Scientist: The target is the bifunctional ligase/repressor BirA from Bacillota: MENEFLKYLKDYHTGKEKAASSAYLQNKLSISSRTIRKIVNQLRNDGIPICSDENGYYYAEDTDEVLNSIYQMTSRIREIARAKNGLVKSLKRFPDNSGQLILQIDGGEEKR

The starting design is a 69-residue minibinder: SNHEMSADARELLGLFQAAEAFFVDGVELSREELQDIIDRLQRLKDEGDFSDELRANIQSRINDVREAQ

In silico complex, binder last:
């Protein structure tokens, strides 16, 4: 299915102006939106220049389109990283004795 | 592929990757290294043969690095 998807996109939807919506591809290729996202992710992991925007998916026509996609992906990764760092900072709201456990030894004796 | 990629596009990729290392991976860069990234991005925006959309995105990345100085 990945090869069929890739060939179709490359043949008919090369360039940002020819982006195909998820709904269009679902109907045309008889696959779900989830399947499209999985295929696109796998193709990108293999170094295939599948781009996307608000109008849908396309095969990159030139390096300019790939560089725009790289820019957009870096921006999304930054947002996820900011959220993760916010969670790290939120730990300050909890009392910090995690590295120190103070035991009451009134009922126990040190062994010596 | 590398043989289809202009020298300006290759330099832009390297600068986008350097900015990603700084913003995402927390790589420490000096004030001078950050200024160098800004200056090179500005030259590419002004002189490179890129689309208007990519020029706008180069400007946005310049602004991001300036804000982080």
């Amino acid at each position: 299915m990945e090869n069929e998807f890739l060939k179709y996109l490359k043949d008919y939807h090369t360039g940002k102006e020819k982006a195909a919506s998820s709904a269009y591809l679902q109907n045309k290729l008889s696959i779900s939106s989830r399947t499209i996202r999985k295929i696109v992710n796998q193709l990108r992991n293999d170094g295939i220049p599948i781009c996307s925007d608000e109008n849908g998916y396309y095969y990159a026509e030139d390096t300019d389109e790939v560089l725009n996609s790289i820019y957009q992906m870096t921006s999304r990764i930054r947002e996820i990283a900011r959220a993760k760092n916010g969670l790290v900072k939120s730990l300050k709201r909890f009392p910090d004795n995690s590295g120190q456990l103070i035991l009451q030894i009134d009922g126990g004796e040190e062994k010596r | 592929s590398n043989h289809e990629m202009s020298a300006d596009a290759r330099e832009l990729l390297g600068l986008f990757q350097a900015a990603e290392a700084f913003f995402v991976d927390g790589v420490e860069l000096s004030r001078e290294e950050l200024q160098d990234i800004i200056d090179r991005l500005q030259r590419l925006k002004d002189e490179g043969d890129f689309s208007d959309e990519l020029r706008a995105n180069i400007q946005s990345r310049i602004n991001d690095v300036r804000e982080a100085q």

Colleague: All the structures and outcomes here are computed rather than measured, and come from assessing the interface of each predicted complex.

Scientist: What happens in the first trial, with R to D at position 61 of the binder?

Colleague: It underperforms the starting design in silico. R61, on helix 3, lies against the target's Y71 and hydrogen bonds to its S75. The aspartate variant has no reliably predicted placement, but a short acidic side chain probably cannot cover both partners.

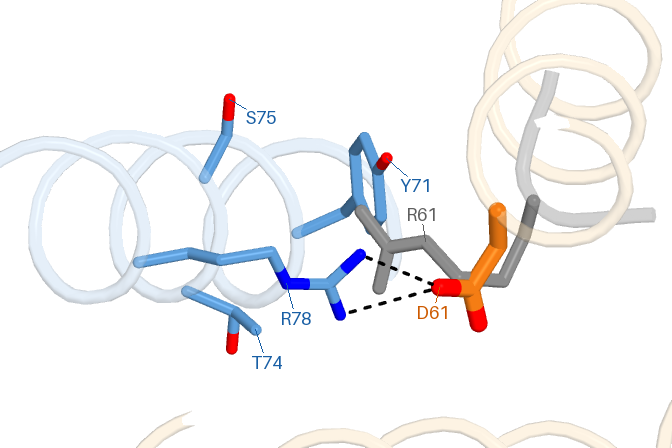
R to D at binder position 61, with the old side chain in gray, the new one in orange, and target Y71, T74, S75 and R78 in blue. These views use one predicted model apiece and draw its polar contacts as dashes; the text goes by what most predictions agree on, which may be fewer bonds.

Scientist: What about L to Y at position 12, on helix 1?

Colleague: That underperforms by a wide margin. L12 only grazes the target's L67, and it is uncertain how the tyrosine variant sits. The larger ring may disturb nearby packing, though so light a contact does not explain the drop.

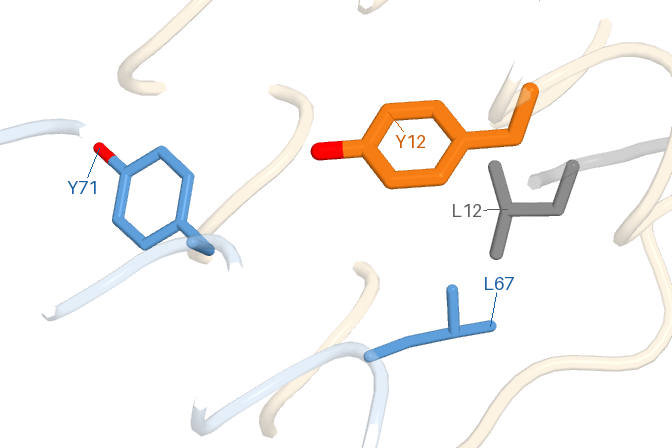
L to Y at binder position 12, with target L67 and Y71.

Scientist: And N to R at position 57, on helix 3?

Colleague: The variant underperforms in silico. N57 hydrogen bonds to the target's N68 and rests against its Y71. Arginine leaves the predicted arrangement unsettled. It can donate hydrogen bonds too, but may be too long for this spacing.

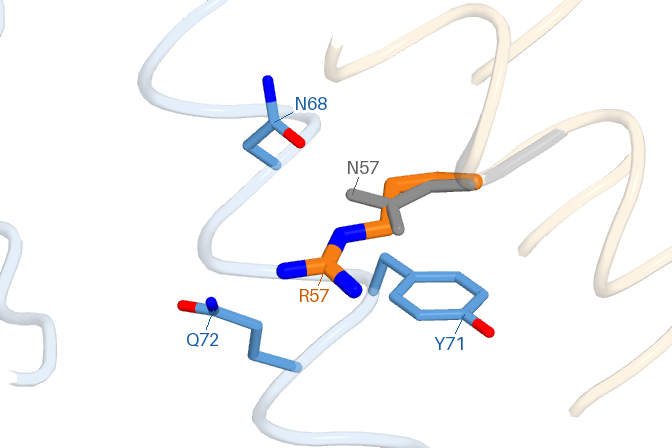
N to R at binder position 57, with target N68, Y71 and Q72.

Scientist: How does N to I at position 57 fare?

Colleague: It greatly underperforms the starting design, and the complex cannot be modelled with confidence. Isoleucine is close to asparagine in size, but its side chain cannot hydrogen bond to the target's N68. The two replacements together suggest a need for something both compact and polar.

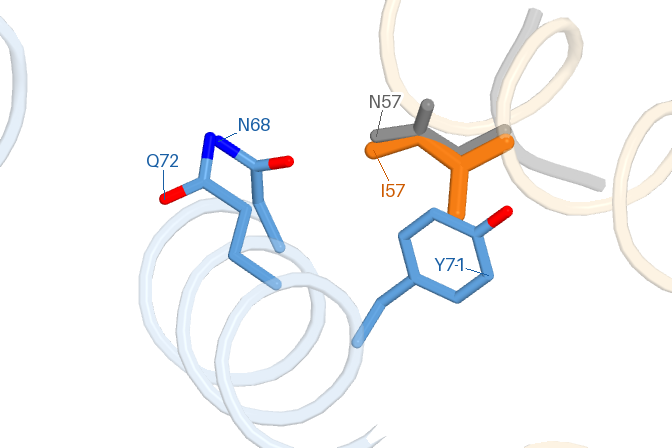
N to I at binder position 57, with target N68, Y71 and Q72.

Scientist: What does E to A at position 53 do?

Colleague: In silico, it underperforms. E53, early in helix 3, forms a salt bridge with the target's K16 and touches its N68. The variant's contacts are uncertain, but alanine has no charge to pair with the lysine, which is a likely cost.

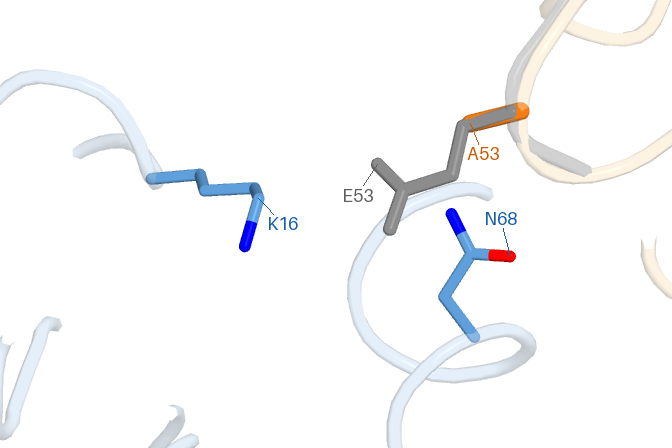
E to A at binder position 53, with target K16 and N68.

Scientist: And F to H at position 50, in the loop before helix 3?

Colleague: This replacement underperforms heavily. F50 makes only glancing contact with the target's D64, and histidine yields no dependable model of the complex. The contacts leave the cause open, though phenylalanine may help shape the loop.

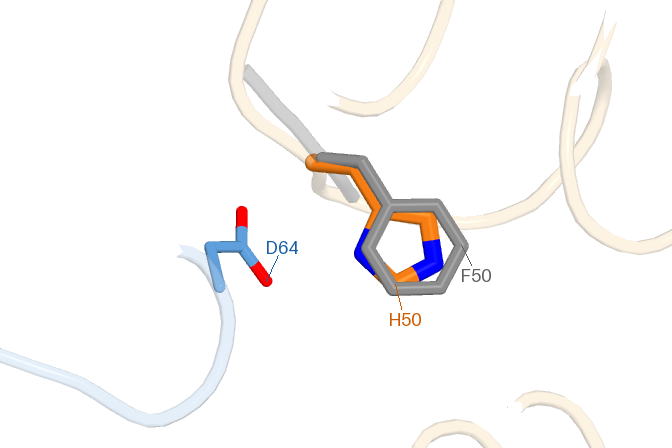
F to H at binder position 50, with target D64.

Scientist: What comes of A to L at position 9, on helix 1?

Colleague: It underperforms by a large margin, so the starting sequence remains the working design. A9 just brushes the target's T63 and L67. The leucine variant cannot be placed reliably, perhaps because there is little room for a bigger side chain.

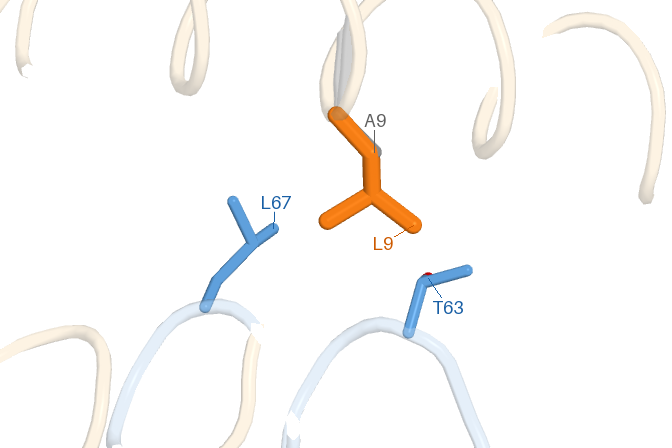
A to L at binder position 9, with the variant laid onto the earlier design's pose beside target T63 and L67.

Scientist: How about F to L at position 23, on the same helix?

Colleague: That outperforms the starting sequence in silico and becomes the working design. Leucine lies against the target's R78, as phenylalanine does. Elsewhere, binder R61 gains a hydrogen bond to the backbone of target Y71 and a contact with target T74. The smaller hydrophobic side chain may let the binder settle more comfortably.

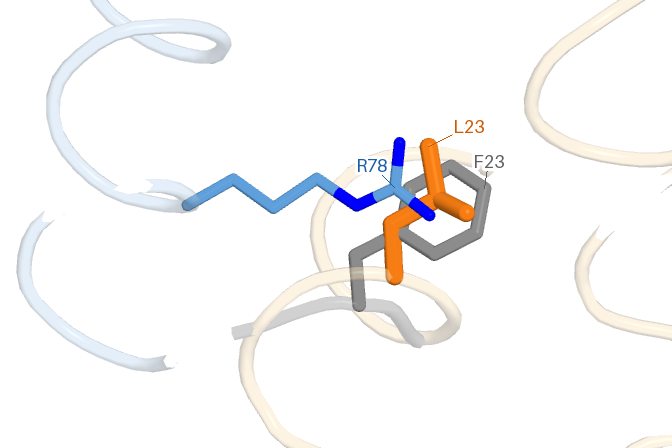
F to L at binder position 23, with target R78.

Scientist: And K to A at position 45, on helix 2?

Colleague: It outperforms the working design and is carried forward with L23. Neither residue keeps up any contact with the target, so the interface offers no explanation. Alanine favors helices, which might help indirectly.

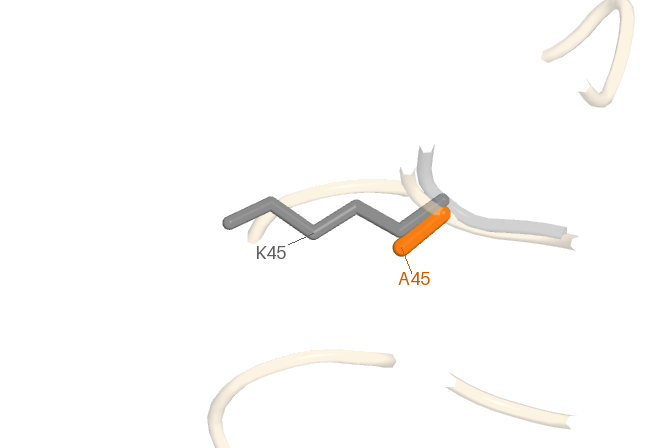
K to A at binder position 45, with no target residue near enough to draw.

Scientist: What happens with L to F at position 23, now that A45 is present?

Colleague: The reversal underperforms in silico, so leucine stays. Both side chains meet the target's R78, but with phenylalanine the neighboring binder V24 loses its own contact with that arginine. This again suggests that leucine fits better than the ring.

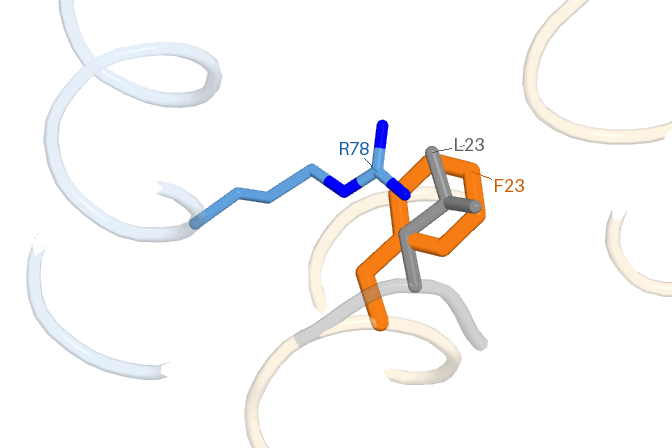
L to F at binder position 23, with target R78.

Scientist: What about F to I at position 50?

Colleague: It strongly underperforms the working design. Isoleucine still skims the target's D64. Binder S51 gains packing against that aspartate but loses a hydrogen bond to it, while binder E53 gains one to target N68. Given the histidine result too, phenylalanine may hold the loop in a shape that suits S51.

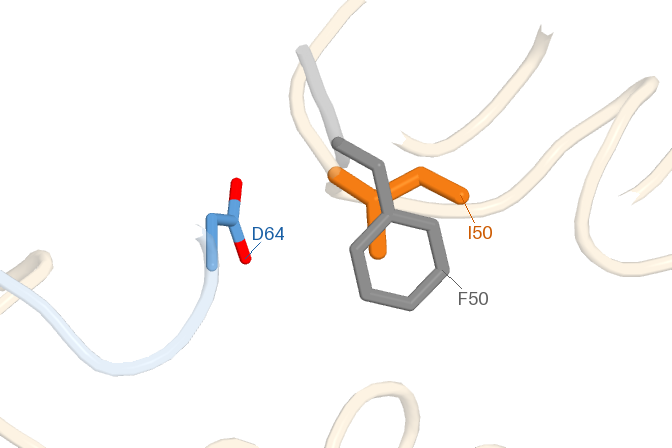
F to I at binder position 50, with target D64.

Scientist: And N to I at position 57, this time alongside L23 and A45?

Colleague: Once more it underperforms greatly in silico, with no trustworthy placement on the target. Asparagine's hydrogen bond to target N68, next to its contact with Y71, appears to matter in both backgrounds.

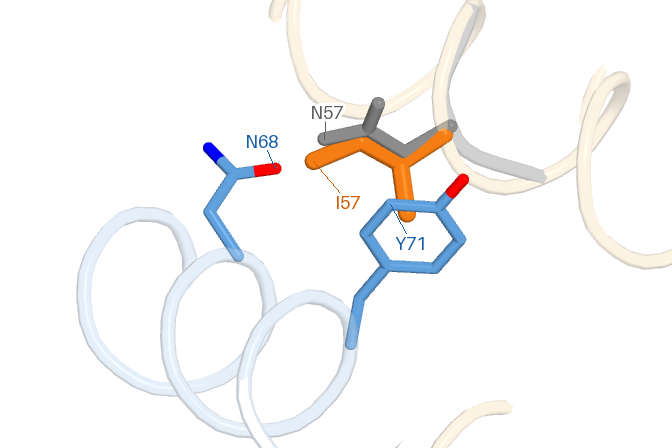
N to I at binder position 57, with the variant laid onto the earlier design's pose beside target N68 and Y71.

Scientist: How does L to S at position 23 turn out?

Colleague: Serine underperforms by a long way, and its contacts cannot be predicted confidently. Small and polar, it probably lacks the surface that leucine offers the target's R78, whose long side chain is partly hydrocarbon. A medium-sized hydrophobic residue seems the best fit.

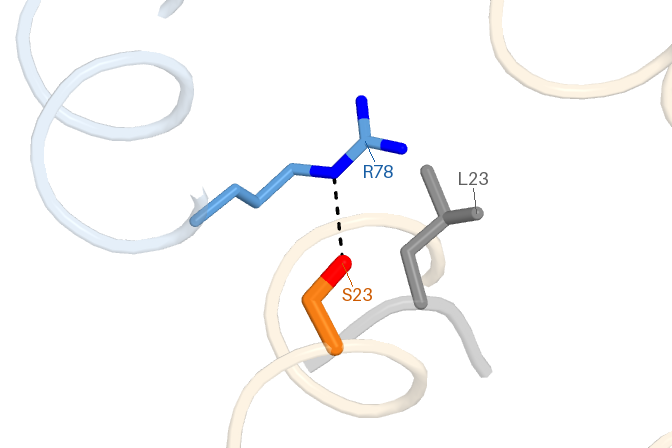
L to S at binder position 23, with target R78.

Scientist: What does A to Q at position 9 give?

Colleague: A design that underperforms sharply in silico. Glutamine makes fuller contact than alanine with the target's T63 and L67 and hydrogen bonds to its D64, but binder S51 loses a hydrogen bond to that same aspartate. As with leucine, extra bulk may upset the local fit, even while adding contacts.

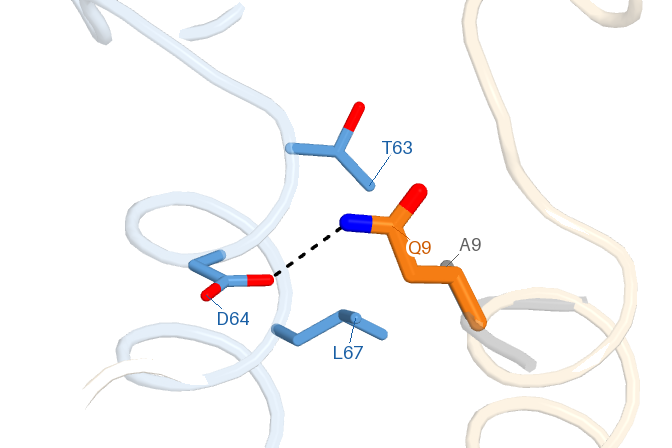
A to Q at binder position 9, with target T63, D64 and L67.

Scientist: And E to K at position 20, on helix 1?

Colleague: It far outperforms the working design in silico and is kept. Lysine still rests on the target's T74 but lacks glutamate's hydrogen bond to it, and binder V24 loses contact with target I77. Meanwhile the target's terminal residue, R112, comes against binder F22 and hydrogen bonds to the backbone of binder G26 and V27. That added anchor may account for the gain, although how the charge reversal produces it is unclear.

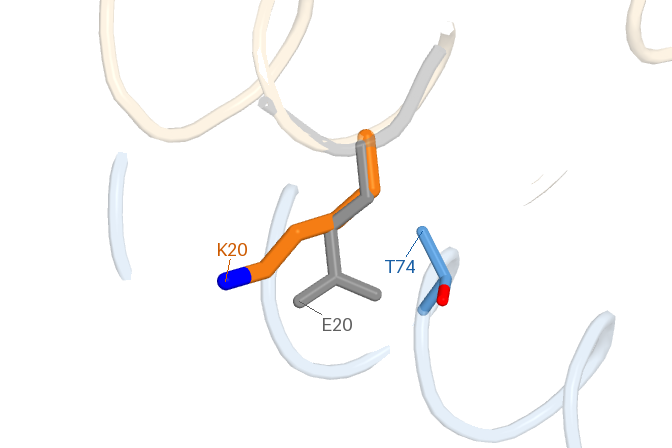
E to K at binder position 20, with target T74.

Scientist: What about R to M at position 61?

Colleague: It substantially underperforms the new working design. Methionine keeps the contact with target Y71 but loses the hydrogen bond to target S75. Binder S60 also loses both its packing and its hydrogen bond with Y71. A new hydrogen bond from the backbone of binder L54 to target N68 apparently does not compensate.

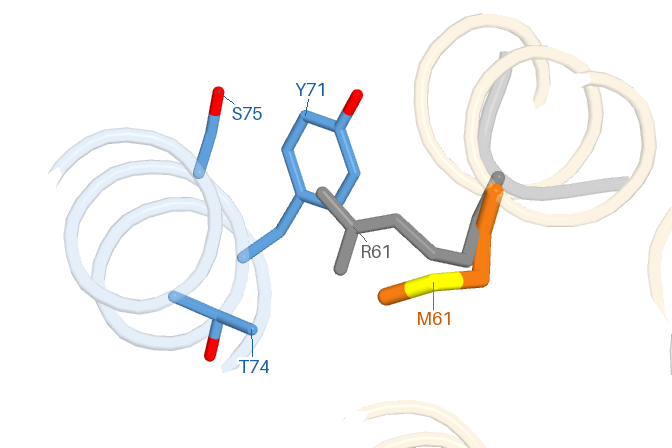
R to M at binder position 61, with target Y71, T74 and S75.

Scientist: And R to V at position 61?

Colleague: Valine underperforms heavily in silico. It touches target Y71 without bonding to S75, and the contacts from binder F22, G26 and V27 to target R112 disappear. All three replacements here suggest that arginine's combination of reach and a hydrogen-donating tip matters.

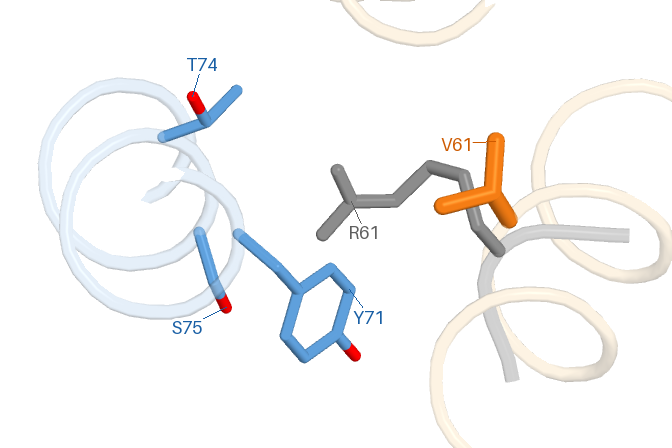
R to V at binder position 61, with target Y71, T74 and S75.

Scientist: Which design is best overall?

Colleague: The one carrying F to L at position 23, K to A at position 45 and E to K at position 20. It far outperforms the start in silico, with a confidently predicted interface: SNHEMSADARELLGLFQAAKAFLVDGVELSREELQDIIDRLQRLADEGDFSDELRANIQSRINDVREAQ

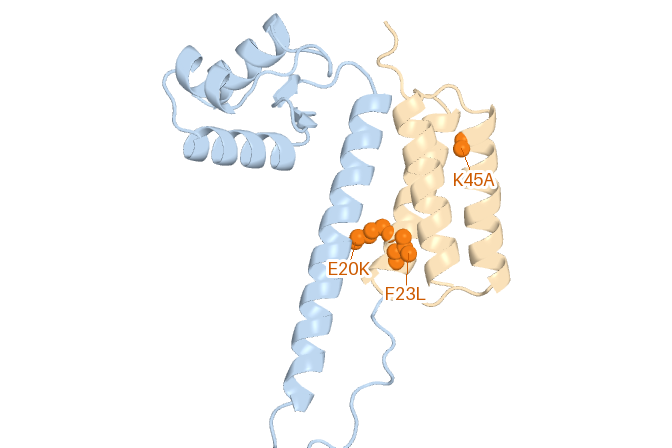
The whole final complex, with the target in pale blue, the binder in pale orange, and side chains that differ from the start as orange spheres.

Scientist: So what does this target want from a binder?

Colleague: The predictions favor hydrophobic packing flanked by well-placed polar groups. Binder L13 and L54 cover target L67, and binder F16 meets target Y71, though no trial varies these. On helix 3, the favored residues are an acidic E53 for target K16, a compact polar N57 for target N68, and a long R61 for target Y71 and S75. Binder S51 hydrogen bonds to the target's D64, while the binder's own D64 forms a salt bridge with target R78.

On helix 1, the predictions favor leucine at 23 against target R78 and lysine at 20 against target T74. In the best design, target R112 is also held by the backbone of binder F22, G26 and V27 and a salt bridge from binder E28. Away from the interface, alanine is preferred to lysine at binder position 45.

They disfavor added bulk at binder position 9, serine at 23, and giving up the polar contacts at 53, 57 or 61. They also favor keeping L12 and F50, which hardly touch the target yet prove costly to replace in these trials.